Binder design against a PemK/MazF family toxin

The target is a type II toxin-antitoxin system PemK/MazF family toxin from Alphaproteobacteria.

Target sequence: MTGYDRYDVLTALFPFVDIPQRKPRPILVLSTAAFNAAHGHLIAAMITTGAGSRWPSDHAIADLAAAGLQHPSVIRWKLFTLGFGQIGRRIGALAEAERHAVRARLDAILYGAPEATAPAHPGARAQPEDP

Starting design, an 80-residue minibinder: PSLLEEVEEFSRRIFGMSKEEFRRAVAYFKAQLRQWAREIEGSGDQEAEDALFEAGFNLQQSMNAYAAYLVAIGEPDDDQ

This is the structural model for those sequences.
Amino acid sequence: MTGYDRYDVLTALFPFVDIPQRKPRPILVLSTAAFNAAHGHLIAAMITTGAGSRWPSDHAIADLAAAGLQHPSVIRWKLFTLGFGQIGRRIGALAEAERHAVRARLDAILYGAPEATAPAHPGARAQPEDP
Amino acid sequence: PSLLEEVEEFSRRIFGMSKEEFRRAVAYFKAQLRQWAREIEGSGDQEAEDALFEAGFNLQQSMNAYAAYLVAIGEPDDDQ
Repeated sequence: MTGYDRYDVLTALFPFVDIPQRKPRPILVLSTAAFNAAHGHLIAAMITTGAGSRWPSDHAIADLAAAGLQHPSVIRWKLFTLGFGQIGRRIGALAEAERHAVRARLDAILYGAPEATAPAHPGARAQPEDP
Repeated sequence: PSLLEEVEEFSRRIFGMSKEEFRRAVAYFKAQLRQWAREIEGSGDQEAEDALFEAGFNLQQSMNAYAAYLVAIGEPDDDQ
């Protein structure tokens, strides 16, 4: 199966030169199926167990079963690309109920929060975004 | 400090290193990661396994960044 899509949870191998690979790791696909198919690569975020989160931006995955995960896990926003040759199998997908929050977090990380109009700064005024 | 924290600190200072210093540091960290992997093998400690993975990932990223840096300053390393 080669049709990987956004929000799929896959296993992947990260063979480091001269360091034995121990086992496949879960990852969250962020790139669209069209991008993935066109390039034979995908863009993904790291999934890791994070009982004591080290990144304030971590997203705790609420529906582990939908994602195919056995342990409490977070999405850590350490992004990377992988070629299809490093992918093992699809083990699930991020539950529909979580996708809006995850998308909003990613958008804020990559593009900044929507232009602030909040009264957090009395003198601030919104600037129009350029097209 | 944990090995993950040590690799993170290393990554912040790589561009101040000579090629020889960098190679020695990488060899050191690879040896430490291999030993850590052996120590936790079969332990079932998922947090230790995730930290090991993240440290290895960070070390690889530092190696990629340093190689790109050498190209940018006109000193590509031919003896990998």

All structures and effects on binding described here are computed predictions, not measurements.

1. The binder's Phe53, in helix 3, rests against the target's Phe14, Phe16, Arg25 and Met46. Could F53H give the binder a tighter hold? Result: No, the predicted hold stays similar. Histidine keeps these partners except Met46, so a smaller, more polar ring seems an adequate replacement. The starting design is retained.

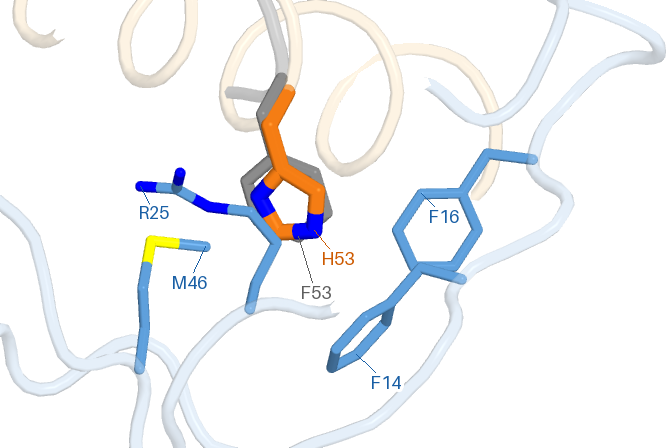
F53H beside the target's Phe14, Phe16, Arg25 and Met46, with the old side chain gray, the new one orange and target residues blue. Each close-up shows one of several predicted models, with close polar atoms joined by dashes; the text goes by what most predictions agree on, which may be fewer bonds.

2. Asn58, in binder helix 3, hydrogen-bonds to the target's Lys78. With N58D, is binding tightened or loosened? Result: Tightened, by the look of the prediction. Aspartate forms a salt bridge with Lys78, probably helping by adding a complementary charge with little change in shape. The binder's N-terminal end also gains contact with the target's Gly52 and Ser53. This becomes the best design so far.

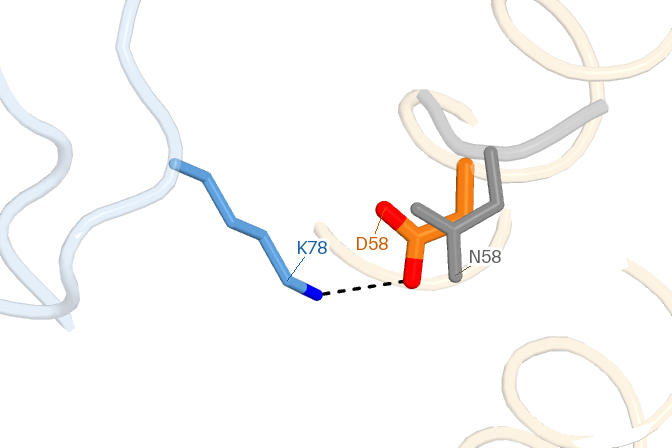
N58D beside the target's Lys78.

3. Leu59, in binder helix 3, has no consistent contact with the target. How does predicted affinity change with L59A? Result: It falls, and Leu59 stays. Alanine makes no lasting contact either, but the binder's N-terminal end loses its hold on the target's Gly52 and Ser53. Leucine may support the binder's shape, though its own contacts offer no explanation.

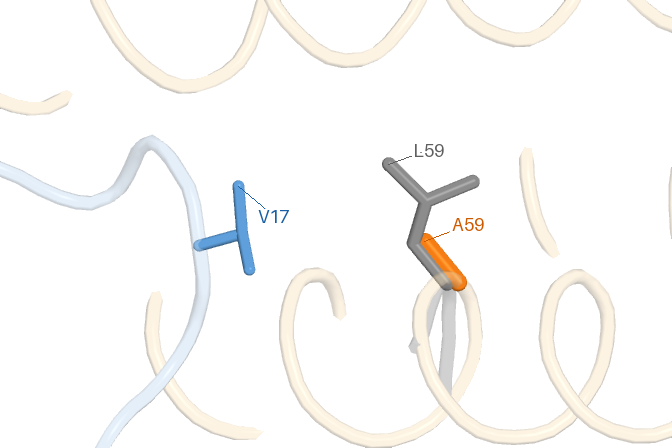
L59A near the target's Val17.

4. Arg34, in binder helix 2, forms a salt bridge and a backbone hydrogen bond with the target's Asp18 and lies against its Pro20. Is the R34I variant a stronger binder? Result: No, it is predicted to bind about as well. Isoleucine only grazes those residues, suggesting that arginine's bonds to this loop add little overall. The substitution is not kept.

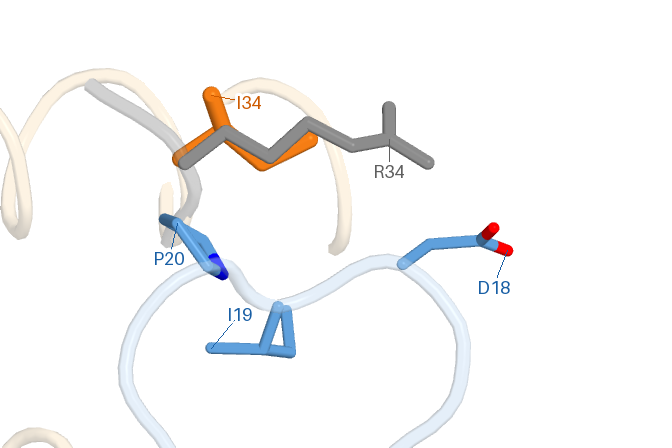
R34I beside the target's Asp18, Ile19 and Pro20.

5. Glu54, in binder helix 3, forms salt bridges with the target's Arg76 and Lys78, touches its Met46 and Thr48, and hydrogen-bonds to that threonine. Is binding better after E54D, or not? Result: It is predicted to be worse, so Glu54 stays. Aspartate preserves the salt bridges but loses Met46 and Thr48. Charge alone seems insufficient without glutamate's extra reach.

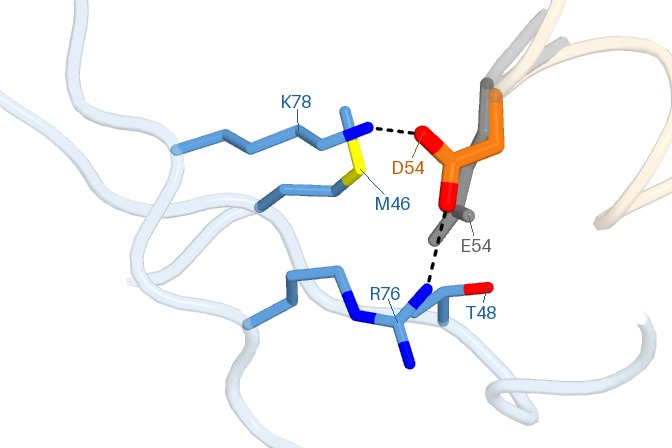
E54D among the target's Met46, Thr48, Arg76 and Lys78.

6. The binder's Phe53 still lies against the target's Phe14, Phe16, Arg25 and Met46. Could F53I tighten the hold? Result: No, the modelled hold is much the same. Isoleucine touches only the target's Gln21 and Arg25, so an aromatic ring appears dispensable here. The best design so far is unchanged.

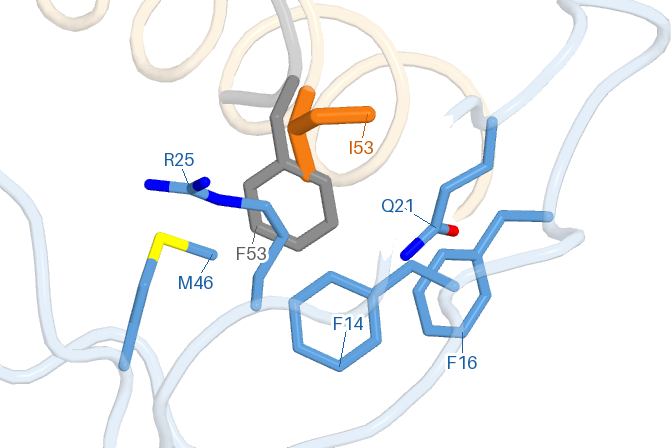
F53I with the target's Phe14, Phe16, Gln21, Arg25 and Met46.

7. In binder helix 3, Glu47 touches the target's Thr49 and Ala51, while Asp58 pairs with its Lys78. With E47D and D58F together, is binding tightened or loosened? Result: Loosened, according to the prediction, and the pair is dropped. The binder shifts position: Asp47 meets the target's Gly52 and hydrogen-bonds to its Ser53, while Phe58 finds no stable partner. Losing the Lys78 salt bridge is a plausible cause, but the substitutions' effects cannot be separated.

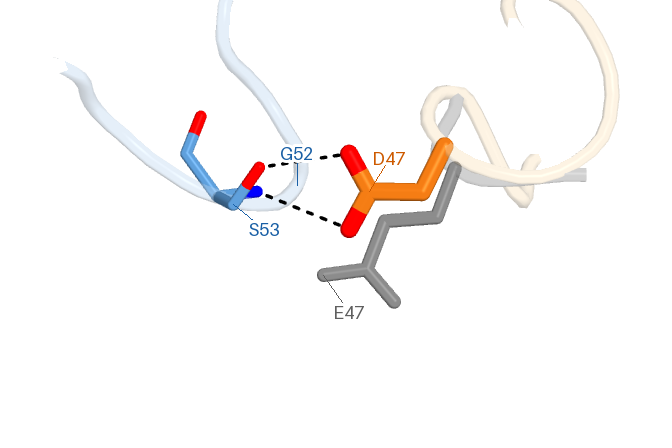
E47D beside the target's Gly52 and Ser53, with the old binder laid onto the new pose.

8. The binder's Glu47 meets the target's Thr49 and Ala51, and its Phe53 meets the target's Phe14, Phe16, Arg25 and Met46. What happens to predicted affinity with E47D and F53H? Result: It rises, making this the best design so far. Asp47 hydrogen-bonds to Thr49 and still touches Ala51. His53 lies against Phe16 and Arg25 and bonds to the backbone of the target's Lys23. The binder's Gly56 also gains a backbone-to-backbone hydrogen bond with the target's Val17. These polar contacts may explain the gain, but neither substitution is tested alone in this background.

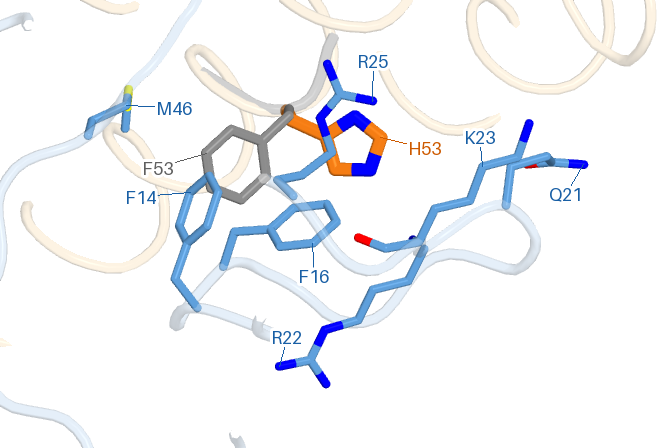
F53H with the target's Phe14, Phe16, Gln21, Arg22, Lys23, Arg25 and Met46.

9. Leu4, in binder helix 1, sits against the target's Gly52 and Ser53. Is the L4F variant a stronger binder? Result: No, it is predicted to be far weaker, and Leu4 stays. Phenylalanine touches the same residues, but the binder's Ser2, Glu5 and Glu8 lose contacts with that loop. The bulkier ring may keep its neighbors from settling close.

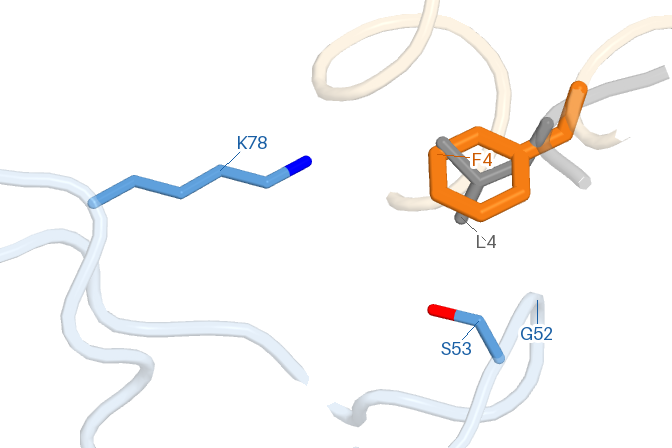
L4F with the target's Gly52, Ser53 and Lys78.

10. The binder's His53 touches the target's Phe16 and Arg25 and bonds to its Lys23 backbone. Is binding better after H53M, or not? Result: No better; the prediction is about the same. Methionine gives up the hydrogen bond but touches the target's Phe14 as well as Phe16 and Arg25, perhaps an even exchange of polar bonding for nonpolar contact. His53 is retained.

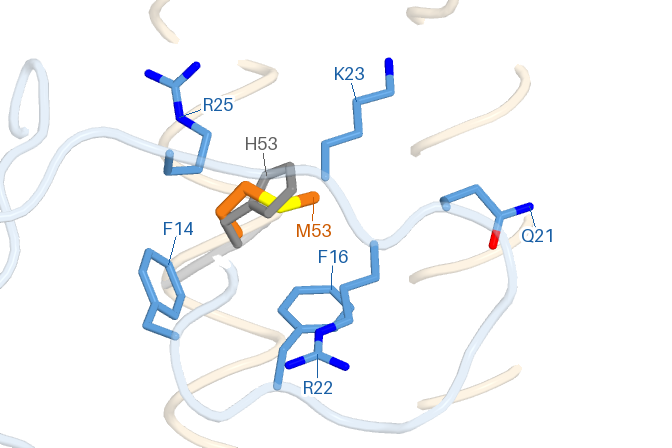
H53M with the target's Phe14, Phe16, Gln21, Arg22, Lys23 and Arg25.

11. The binder's Ala51, in helix 3, just brushes the target's Gly52. Could A51I give a tighter hold? Result: Yes, a tighter hold is predicted. Isoleucine settles against the target's Ala51 and Gly52, and the binder's Asp50 gains a hydrogen bond to the target's Thr48. The larger nonpolar side chain probably fills space beside these small loop residues. This is now the best design so far.

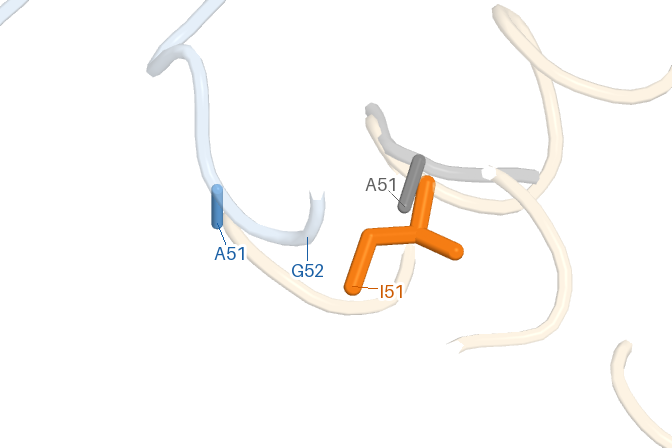
A51I against the target's Ala51 and Gly52.

12. The binder's Asp47 bonds to the target's Thr49 and touches its Ala51. The binder's His53 now contacts the target's Phe14, Phe16, Lys23 and Arg25 and bonds to the backbone at Gln21 and Lys23. With D47Y and H53Y, is binding tightened or loosened? Result: Greatly loosened, by the look of the model, so neither is kept. Tyr47 retains its neighbors but loses the hydrogen bond. Tyr53 still bonds to Gln21 and Lys23 but leaves the phenylalanines. Either large ring, or both, may fit poorly.

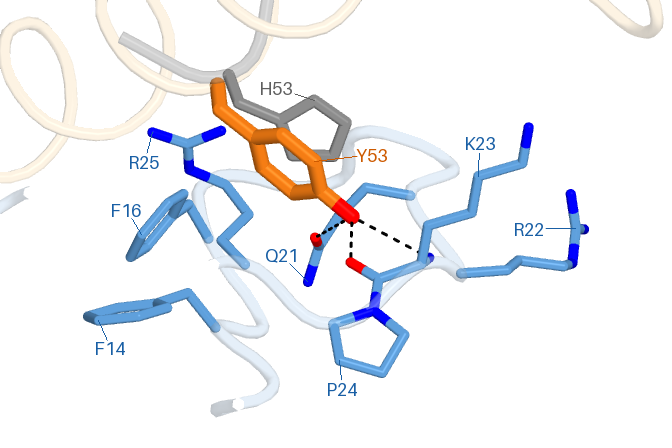
H53Y with the target's Phe14, Phe16, Gln21, Arg22, Lys23, Pro24 and Arg25.

13. Gln32, in binder helix 2, makes no lasting contact with the target. What does Q32E do to predicted affinity? Result: It falls, and Gln32 stays. Glutamate also has no regular partner, while the binder's His53 loses its bond to the target's Gln21 and its packing against Lys23. The added charge may act indirectly; the contacts do not show how.

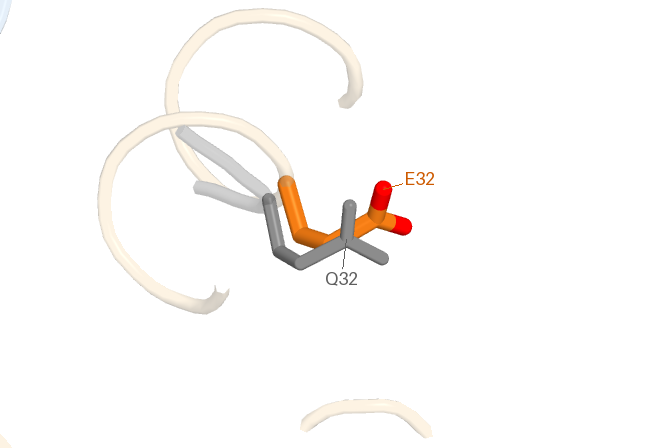
Q32E, with no target residue near enough to be drawn.

14. Glu20, also in binder helix 2, sits away from the target. Is the E20A variant a stronger binder? Result: No, it is expected to bind about as well. Alanine makes no contact either, consistent with a position that matters little to the interface. The substitution is not carried forward.

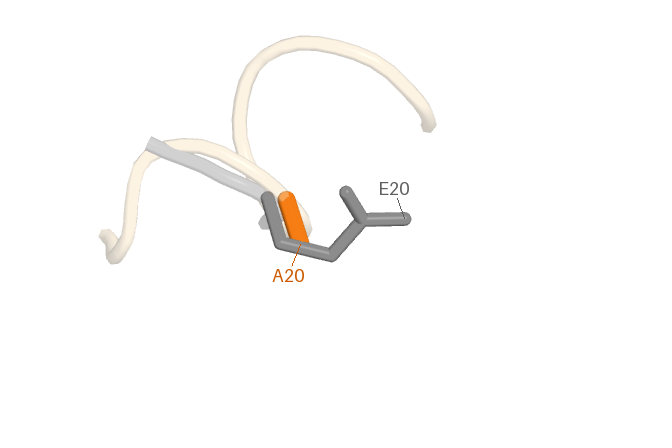
E20A, with no target residue within drawing range.

15. Gln60, in binder helix 3, lies against the target's Phe16 and Val17. Is binding better after Q60A, or not? Result: It is computed to be worse, so Gln60 stays. Alanine reaches only Phe16, and the binder's His53 loses its bonds to the target's Gln21 and Lys23. The longer side chain probably helps seat this target loop along the helix.

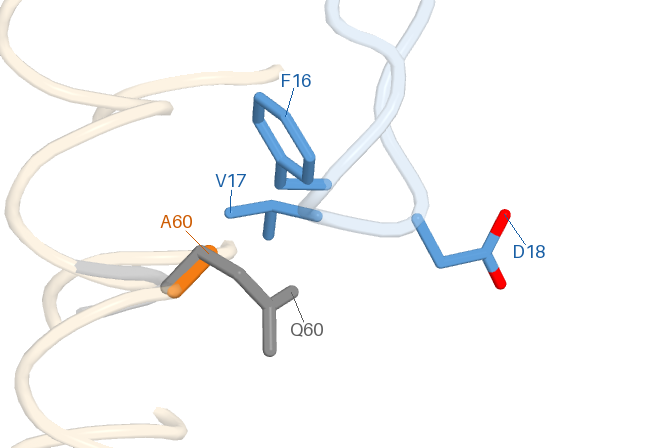
Q60A beside the target's Phe16, Val17 and Asp18.

16. The binder's Glu54 pairs with the target's Arg76 and Lys78, touches its Met46 and bonds to its Thr48. Could E54Y tighten the hold? Result: No, the predicted hold is far looser, and the variant is discarded. Tyrosine contacts the target's Met46, Ile47 and Thr48 and bonds to the Ile47 backbone, but the salt bridges and the Thr48 hydrogen bond disappear. Together with E54D, this suggests that the site needs both negative charge and length.

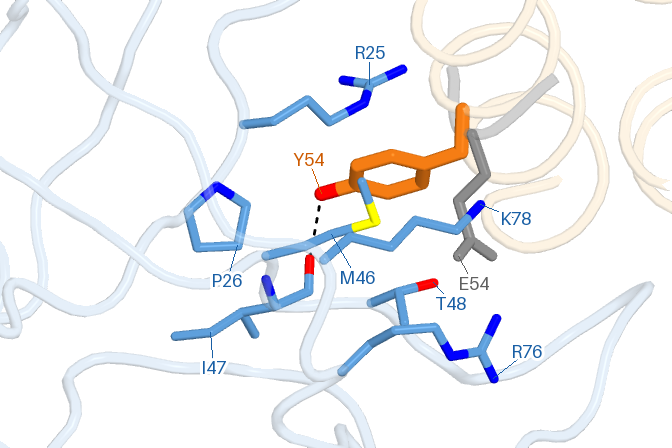
E54Y with the target's Arg25, Pro26, Met46, Ile47, Thr48, Arg76 and Lys78.

17. Asp50, in binder helix 3, forms a salt bridge with the target's Arg25 and hydrogen-bonds to its Thr48 and the backbone of its Thr49. With D50L, is binding tightened or loosened? Result: Sharply loosened, going by the prediction, so Asp50 stays. Leucine touches the same residues but cannot form those bonds, probably leaving the target's polar groups covered without partners.

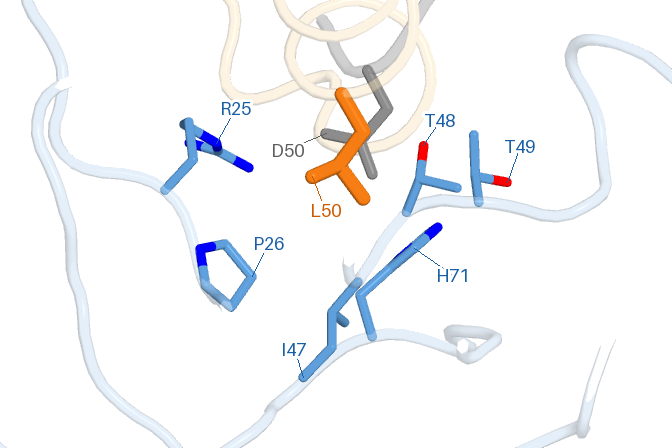
D50L with the target's Arg25, Pro26, Ile47, Thr48, Thr49 and His71.

18. The binder's Glu5, in helix 1, touches the target's Gly52 and Ser53, and its Ile51 meets the target's Ala51 and Gly52. How does predicted affinity respond to E5N and I51Y? Result: It falls steeply, and both are set aside. Asn5 loses regular contact, Tyr51 only skims Ala51, and the binder's Ser2 and Leu4 lose contacts with the same loop. Asparagine may be too short or tyrosine too bulky; this variant cannot tell which.

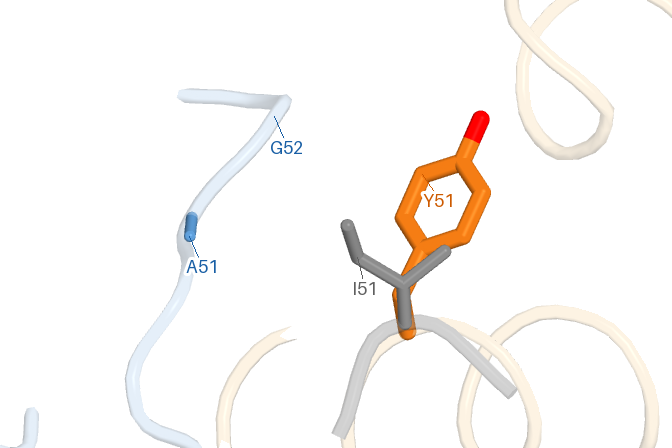
I51Y beside the target's Ala51 and Gly52.

19. Gln46, in binder helix 3, rests against the target's Thr49 and His71. Is the Q46L variant a stronger binder? Result: No, it is predicted to be much weaker, and Gln46 stays. Leucine keeps His71 but loses Thr49, and binder contacts with the target's Ile19 and Gln21 also lapse. Glutamine may suit these polar neighbors better, though the contacts only partly explain so large a drop.

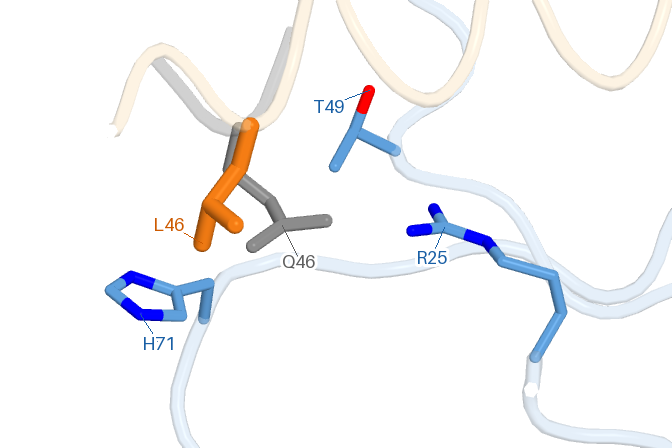
Q46L with the target's Arg25, Thr49 and His71.

The best design overall comes from variant 11 and carries E47D, A51I, F53H and N58D. It is predicted to bind far better than the starting design, with a confidently modelled interface.

Final sequence: PSLLEEVEEFSRRIFGMSKEEFRRAVAYFKAQLRQWAREIEGSGDQDAEDILHEAGFDLQQSMNAYAAYLVAIGEPDDDQ

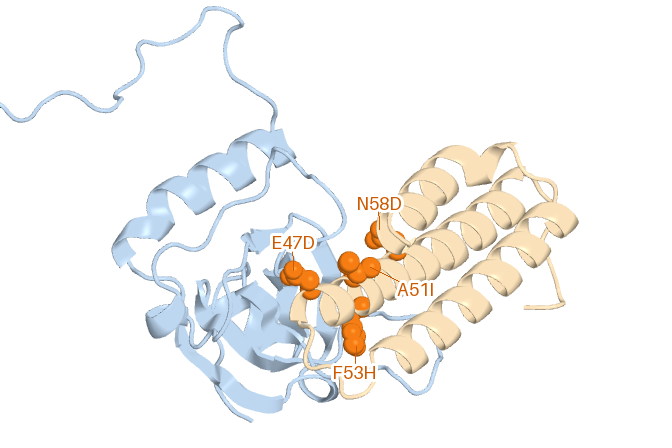
The final complex, with the target pale blue, the binder pale orange and side chains that differ from the start shown as orange spheres.

For this target, the predictions favor an interface carried by acidic residues on binder helix 3: Asp50 facing the target's Arg25, Thr48 and Thr49, Glu54 reaching its Arg76, Lys78 and Thr48, and Asp58 pairing with Lys78. They also favor binder Ile51 against the target's Ala51 and Gly52, Gln46 beside its Thr49 and His71, and Gln60 along its Phe16 and Val17. Binder Asp47 and His53 are favored as a pair, although position 53 also tolerates phenylalanine, isoleucine and methionine in the backgrounds tried. Binder Phe57 covers the target's Phe14, Met46 and Phe80, but its importance is untested.

The predictions argue against removing the charge at binder position 50 or 54, shortening the side chain at 54 or 60, placing leucine at 46, or putting phenylalanine at 4, where helix 1 meets the target's Gly52 and Ser53. Tyrosine at binder positions 47, 51 and 53 fares badly, but only in paired substitutions. Finally, the losses with L59A and Q32E suggest caution even where a binder residue has little or no direct contact with the target.